The IrrE N-terminal-like domain-containing protein from Gammaproteobacteria poses a mixed chemical problem: its surface sets greasy side chains beside charged groups and glycine-rich loops, and a binder must cover the former without stranding polar atoms. Here the binder is a nanobody. All structures and binding effects are computed, not measured.

Target: MEKAINTILNFFDEISLPYQLVHLDDKTFLPGIKIDNGGLLIDTEKLLHPGDLLHEAGHIAINPPADRTELSGDMKYAGHTGAEETAAIAWSYAACKYINLDVTVLFHKEGYKGGSSNMIDAFESGGGFGFPLLQYWQMCEANGTPEGYPKMKVWLRSN

Starting nanobody: QVQLVESGGGLVQAGDSLRVSCAGSGFPNKKSIKGWFRQAPGKEREFVASIVDEEERPYADSVRGRFTISRDNAESMMYLQMNSLKPEDTAVYYCAAQITRIGDWVWPVITIYWGQGTQVTVSS

The predicted pose of the binder on its target:
């Protein structure tokens, strides 16, 4: 738990993803996490699933810089479009591979119920349409090349 | 039940054009991301092209400018027009569809469906 959180926060520092460690008085849809003004507010005392940090970071990371400051609130942003959700998941999987984090931390049973093994199978077998969006936004190269997805060139979308 | 059937593969010469087709059925809703992947002998399956929405149609760099993905919503068909074919385009081409199921929980579940594949062979 604490080691996974520190690994993820070190990664956020590396890529300059905005976050603050705070105390969250109000209940949040994701325990211990809230998006505020394009960054993460994180209550490590209330955080139950460290992998949810990567998923929420994915939603911030794949938005154009001009749109990020409008990202605020809890979990309901995660399902705005199928394309956005798909890209955020692909980003979060690439992050797991980059920081050598167990993918079951990301695709945990409580968040995906009986679907977590399906998600793991899909991404571990190189499937999915999320990375083509990341490629389209020039954040990675196509899979099947030495420098292709899940390797990333840019972690925060520039345009 | 989701089903994807490819057709239109074959043997062609370098520089030729070929169009492959994908017939889809059994989708629970009309919102799905569809596209093409390919797998050459001894290589991993790689992305070729997709249709995300009206304006976003990502292509692999190796095919950009030569391949065009399109669809006919009325017939539930998806096409890949392949121009200026090269021997390195030789592969089994797979139609694929991604369905995002709206769950009653925090994160939706993604399922990817694959066709059986159609062989494209480009001789020099």
């Amino acid at each position: 738990m604490e080691k996974a959180i520190n690994t993820i926060l070190n990664f956020f520092d590396e890529i300059s993803l905005p976050y603050q460690l705070v105390h969250l008085d109000d209940k949040t849809f994701l325990p211990g996490i809230k998006i505020d003004n394009g960054g993460l507010l994180i209550d490590t005392e209330k955080l139950l699933h460290p992998g949810d940090l990567l998923h929420e970071a994915g939603h911030i990371a794949i938005n154009p810089p001009a749109d990020r400051t409008e990202l605020s609130g809890d979990m309901k942003y995660a399902g705005h479009t199928g394309a956005e959700e798909t890209a955020a998941i692909a980003w979060s999987y690439a992050a797991c591979k980059y920081i050598n984090l167990d993918v079951t931390v990301l695709f945990h049973k409580e968040g995906y119920k009986g679907g977590s093994s399906n998600m793991i199978d899909a991404f571990e077998s190189g499937g999915g349409f999320g990375f083509p969006l990341l490629q389209y936004w020039q954040m990675c190269e196509a899979n099947g090349t030495p420098e292709g997805y899940p390797k990333m060139k840019v972690w925060l979308r520039s345009n | 039940q989701v089903q994807l059937v490819e057709s239109g593969g074959g043997l062609v010469q370098a520089g030729d054009s070929l169009r492959v087709s994908c017939a889809g059925s059994g989708f629970p809703n009309k919102k799905s991301i569809k596209g093409w992947f390919r797998q050459a002998p001894g290589k991993e399956r790689e992305f070729v092209a997709s249709i995300v929405d009206e304006e976003e149609r990502p292509y692999a760099d190796s095919v950009r400018g030569r391949f065009t993905i399109s669809r006919d919503n009325a017939e539930s068909m998806m096409y890949l027009q392949m121009n200026s074919l090269k021997p390195e385009d030789t592969a089994v081409y797979y139609c694929a569809a991604q369905i995002t199921r709206i769950g009653d929980w925090v994160w939706p579940v993604i399922t990817i469906y694959w066709g059986q594949g159609t062989q494209v062979t480009v001789s020099s």

Numbering is sequential along each chain, not by an antibody scheme. Mutations are always in the binder, and each mutant is compared with the template, the best design so far.

Does the P58L, I102L mutant hold the target more tightly?

Result: The prediction says yes, and it becomes the template. In CDR2, Leu58 keeps proline's contacts with the target's Pro132 and Tyr136 and adds Leu133, plausibly suiting this greasy patch. Position 102 in CDR3 makes no lasting contact before or after, though neither mutation is tested alone.

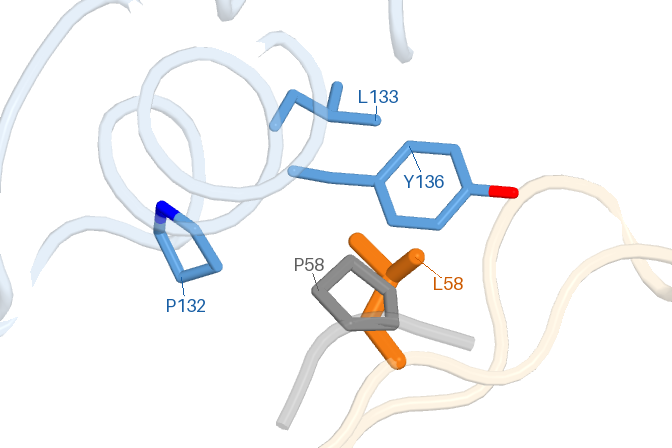
P58L beside target Pro132, Leu133 and Tyr136, with the old side chain gray, the new one orange and target residues blue. Only one of the repeated predictions is pictured each time, with dashes for its possible hydrogen bonds; the text follows the consensus of the predictions, so the two can differ.

How does the V52Y mutant bind compared with the template?

Result: It is predicted to bind far more tightly and becomes the template. Val52 in CDR2 touches only the target's Ala83. Tyrosine also reaches Phe129 and Leu133 and hydrogen-bonds to the Phe129 backbone, so it probably supplies both a hydrophobic ring and a well-placed hydroxyl.

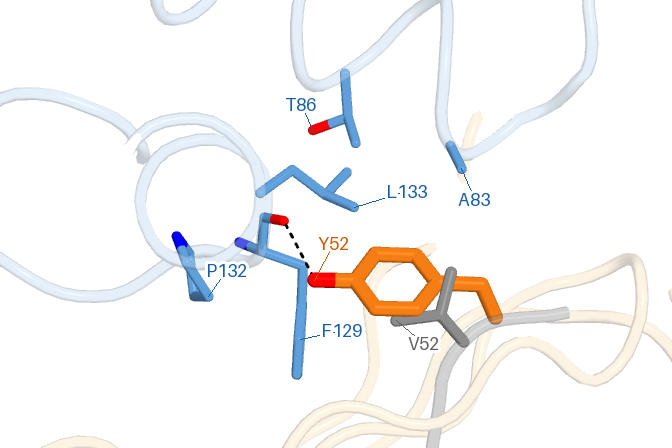
V52Y with target Ala83, Phe129 and Leu133.

In which direction do Y52F, D53E and W107Y shift affinity?

Result: Downward; computed affinity drops. Phe52 preserves the packing but lacks the hydrogen bond. Glu53 gives up aspartate's bonds to the target's Gly82 and Ala83 backbone, while Tyr107 in CDR3 retains tryptophan's contacts. The lost CDR2 bonds are the likelier cause.

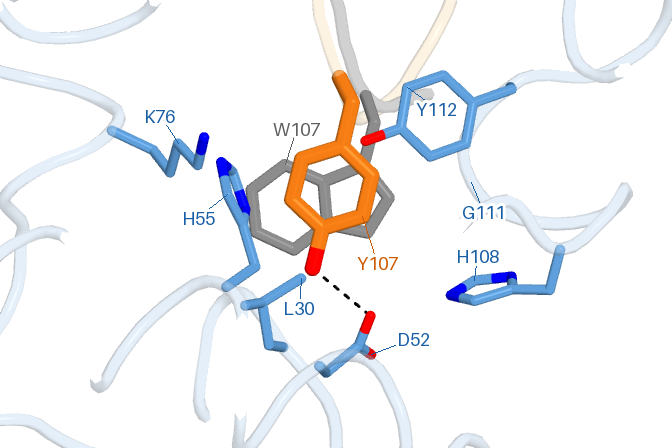
W107Y with target Leu30, Asp52, His55 and Tyr112.

What consequence do P108R and T111D have for binding?

Result: Modelled binding becomes weaker. In CDR3, Arg108 forms a salt bridge with the target's Asp52 but loses proline's contact with Tyr77. Asp111 keeps threonine's hydrogen bond to target Asn118. The binder shifts, perhaps because proline was holding the loop in shape.

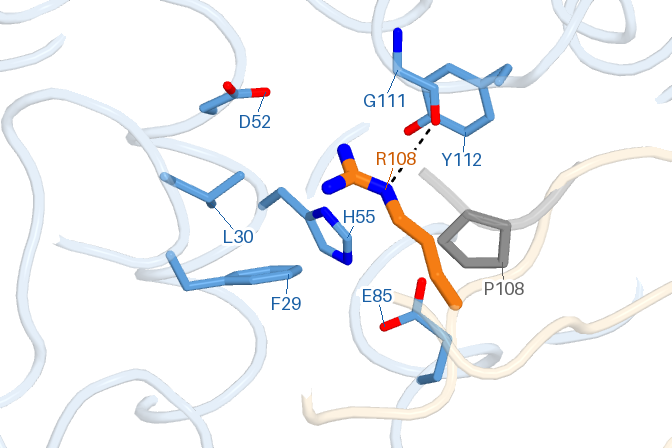
P108R with target Asp52 and Glu85.

Do S50L, Y52M and I110L compromise binding?

Result: Yes, severely, in the prediction. Leu50 in CDR2 adds the target's Pro132, and Leu110 in CDR3 trades Thr86 and Phe123 for Glu85 and Ile89. Met52 keeps only Leu133, and the binder repositions. Losing the tyrosine is a plausible cause, though it is not isolated.

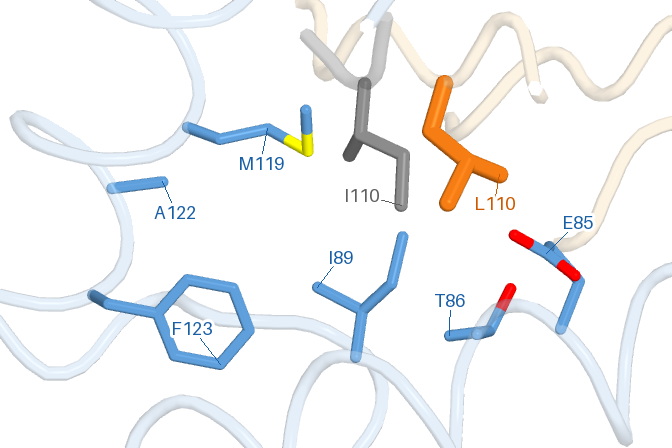
I110L with target Thr86, Ile89, Met119 and Phe123.

Is the Y52K, D53W, G103F mutant a better binder than the template?

Result: No, it is predicted to be far poorer, and no reliable complex emerges. Gly103 in CDR3 has no stable contact to lose. Lysine may bring charge into a hydrophobic spot, while tryptophan replaces a small hydrogen-bonding side chain with bulk.

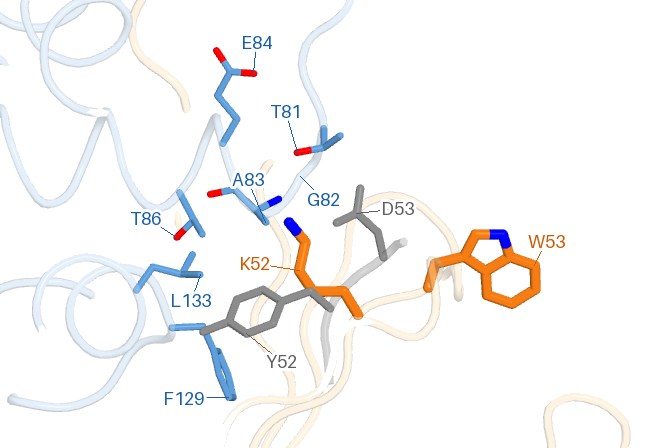
Y52K and D53W overlaid on the template's pose, near target Gly82, Ala83 and Phe129.

Does the L58G, A97D, T111F mutant grip the target more firmly?

Result: Seemingly not; its predicted grip loosens greatly, and its placement is uncertain. Glycine removes the side chain covering the target's Pro132, Leu133 and Tyr136. Phenylalanine cannot reproduce threonine's bond to target Asn118, and aspartate charges a CDR3 position that grazes Phe129. Any of these could contribute.

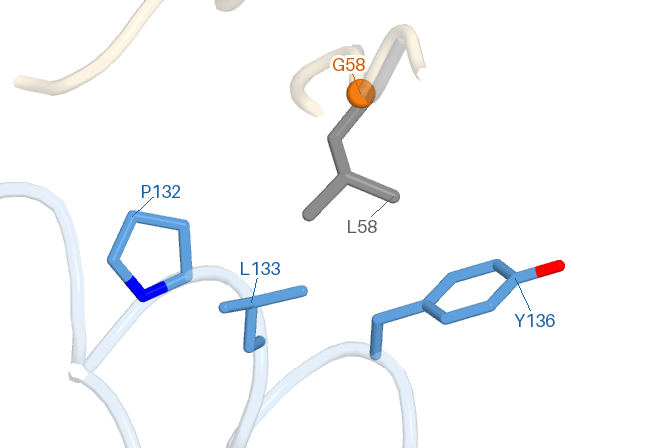
L58G overlaid on the template's pose, near target Pro132, Leu133 and Tyr136.

How does the W107L mutant compare with the template?

Result: Its predicted binding is about the same, so the template stays. Leucine still rests against the target's Leu30, His55 and Tyr112 but loses the hydrogen bonds to Asp52 and Gly111. Those bonds appear dispensable here.

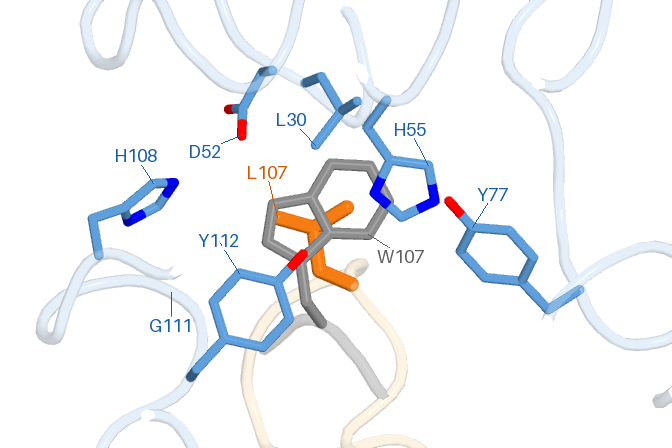
W107L with target Leu30, Asp52, His55 and Tyr112.

Which way do K34S and E54V move affinity?

Result: Neither way; computed affinity is roughly unchanged, and the template stands. Position 34 in CDR1 only brushes the target's Phe129 with either residue. Val54 in CDR2 meets Thr81 as glutamate does, suggesting that this contact needs no charge.

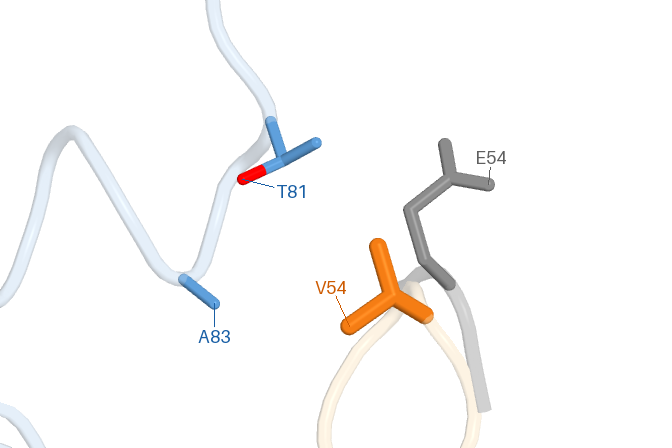
E54V with target Thr81 and Ala83.

What do Y52N and V109I do to binding?

Result: Predicted binding becomes much weaker. Asn52 holds none of tyrosine's contacts, and neighboring Asp53 loses the target's Gly82. Ile109 in CDR3 keeps target Gly115 and exchanges Asn118 for Tyr112. Asparagine is probably too short and polar to stand in for the ring.

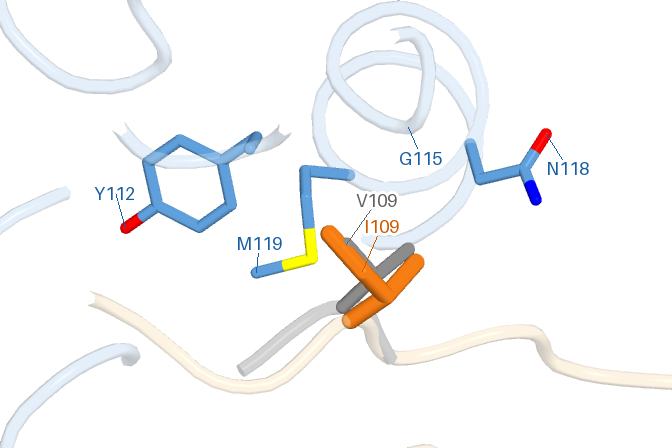
V109I with target Tyr112, Gly115 and Asn118.

Does V106R compromise binding relative to the template?

Result: No, the two are predicted to be about level, and the mutation is not adopted here. This CDR3 position gains contact with the target's Phe29, Leu30 and Pro31, while its backbone hydrogen bond switches from Tyr77 to Gly111. More contact need not bring a net benefit.

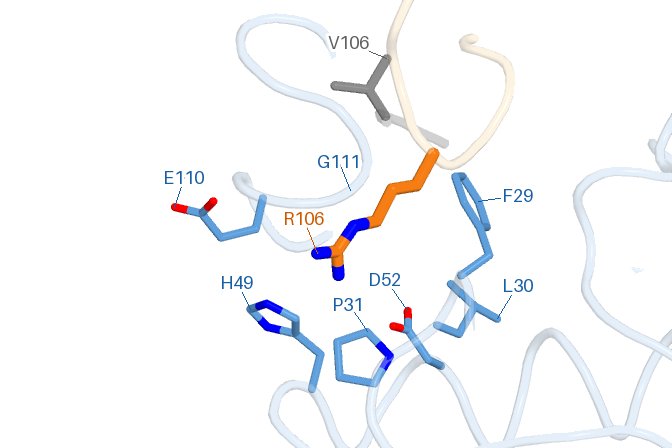
V106R with target Phe29, Leu30, Pro31 and Gly111.

Is the R101E, V106R, I110R mutant a better binder than the template?

Result: Yes, it is predicted to be better, and all three mutations are carried forward. Arg106 hydrogen-bonds to the target's Phe29 backbone. Arg110 leaves isoleucine's partners, Thr86, Met119 and Phe123, for Tyr112 and Lys113. Position 101 in CDR3 still has no persistent contact, and binder Trp107 releases target Asp52. Since V106R alone is neutral, the gain probably needs at least one of the other mutations.

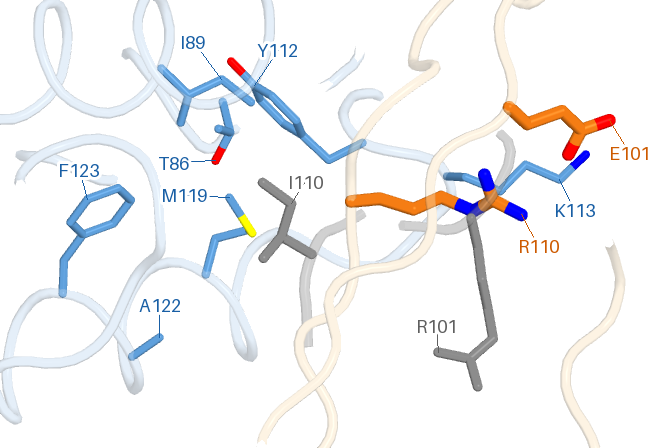
I110R and R101E, with target Tyr112, Lys113, Met119 and Phe123.

Does the Y52I mutant hold on more tightly?

Result: Seemingly not; its modelled grip is far looser. Isoleucine keeps the target's Ala83 and Leu133 but loses both the packing and the hydrogen bond with Phe129. This single mutation suggests that hydrophobicity alone is not enough here.

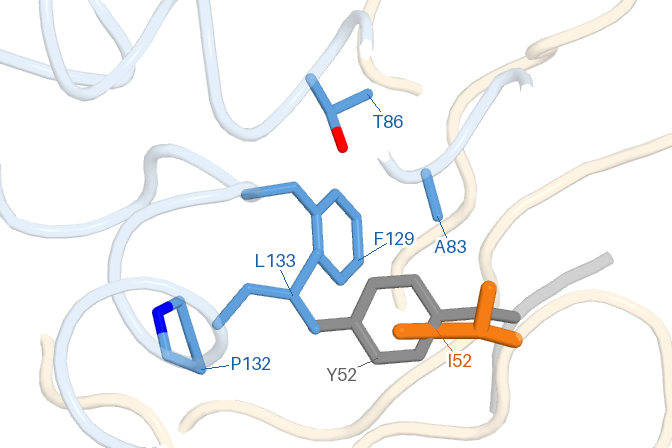
Y52I with target Ala83, Phe129 and Leu133.

How does the A97V mutant bind relative to the template?

Result: It is predicted to bind much more weakly. Both residues merely graze the target's Phe129, so direct contacts do not explain this. However, binder Tyr52 loses its packing against Phe129 and binder Gln98 its bond to Thr86, hinting that the branched side chain disturbs nearby structure.

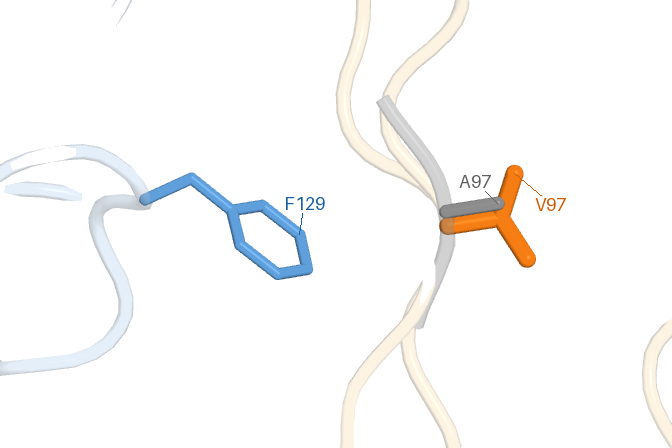
A97V beside target Phe129.

In which direction do L102S and T111Y shift affinity?

Result: Steeply downward, by the computation. Ser102 trades leucine's contact with the target's Thr81 for a hydrogen bond to Lys113. Tyr111 bonds to target Thr86 and reaches Met119, Ala122 and Phe123. Yet binder Trp107, Pro108 and Val109 all lose contacts, so the loop may be displaced.

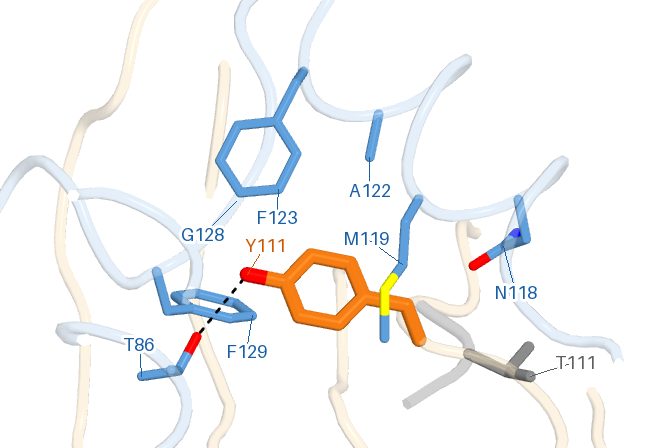
T111Y with target Thr86, Met119, Ala122 and Phe123.

What consequence do I33W and D104E have for binding?

Result: Predicted binding becomes far weaker, with no dependable arrangement of the complex. Ile33 in CDR1 fits against the target's Gly82, Thr86 and Phe129, where tryptophan may be too large. Asp104 in CDR3 has no steady partner, making it the less likely cause.

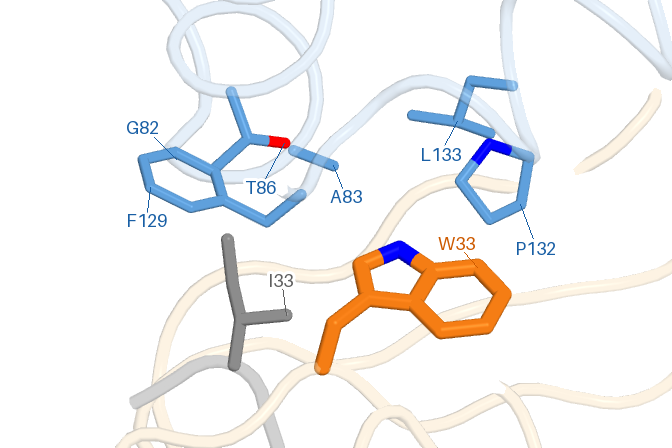
I33W with target Gly82, Thr86 and Phe129.

The best design combines V52Y, P58L, R101E, I102L, V106R and I110R. It has a confidently modelled interface and is predicted to bind far better than the start.

Final nanobody: QVQLVESGGGLVQAGDSLRVSCAGSGFPNKKSIKGWFRQAPGKEREFVASIYDEEERLYADSVRGRFTISRDNAESMMYLQMNSLKPEDTAVYYCAAQITELGDWRWPVRTIYWGQGTQVTVSS

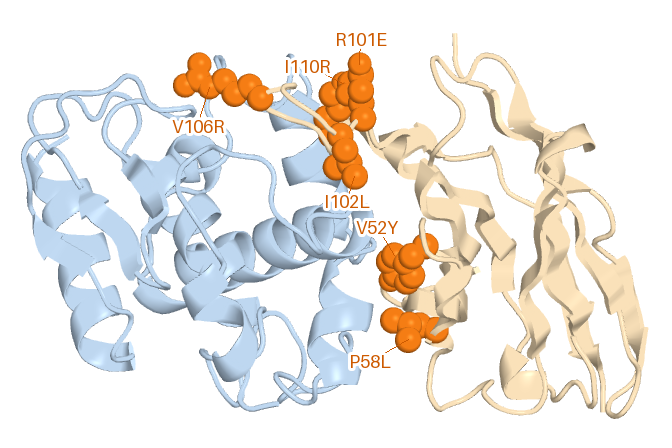
The final complex, with the target pale blue, the binder pale orange and side chains that differ from the start as orange spheres.

The predictions favor a binder that surrounds the target's Phe129, here using Ile33, Phe37, Ser50, Tyr52, Ala96 and Gln98. The clearest preferences are tyrosine at binder position 52, offering a ring and a hydrogen bond, and small alanine at 97. Less certainly, they favor leucine at 58 for the target's Pro132, Leu133 and Tyr136, and aspartate at 53 for its Gly82 backbone. Binder position 107 accepts tryptophan or leucine against target Leu30, His55 and Tyr112, while arginines at 106 and 110 are favored in combination with Glu101. The predictions argue against replacing binder Tyr52 or enlarging Ala97 and, from combined mutations only, against bulky rings at 33, 53 and 111 or the loss of Pro108.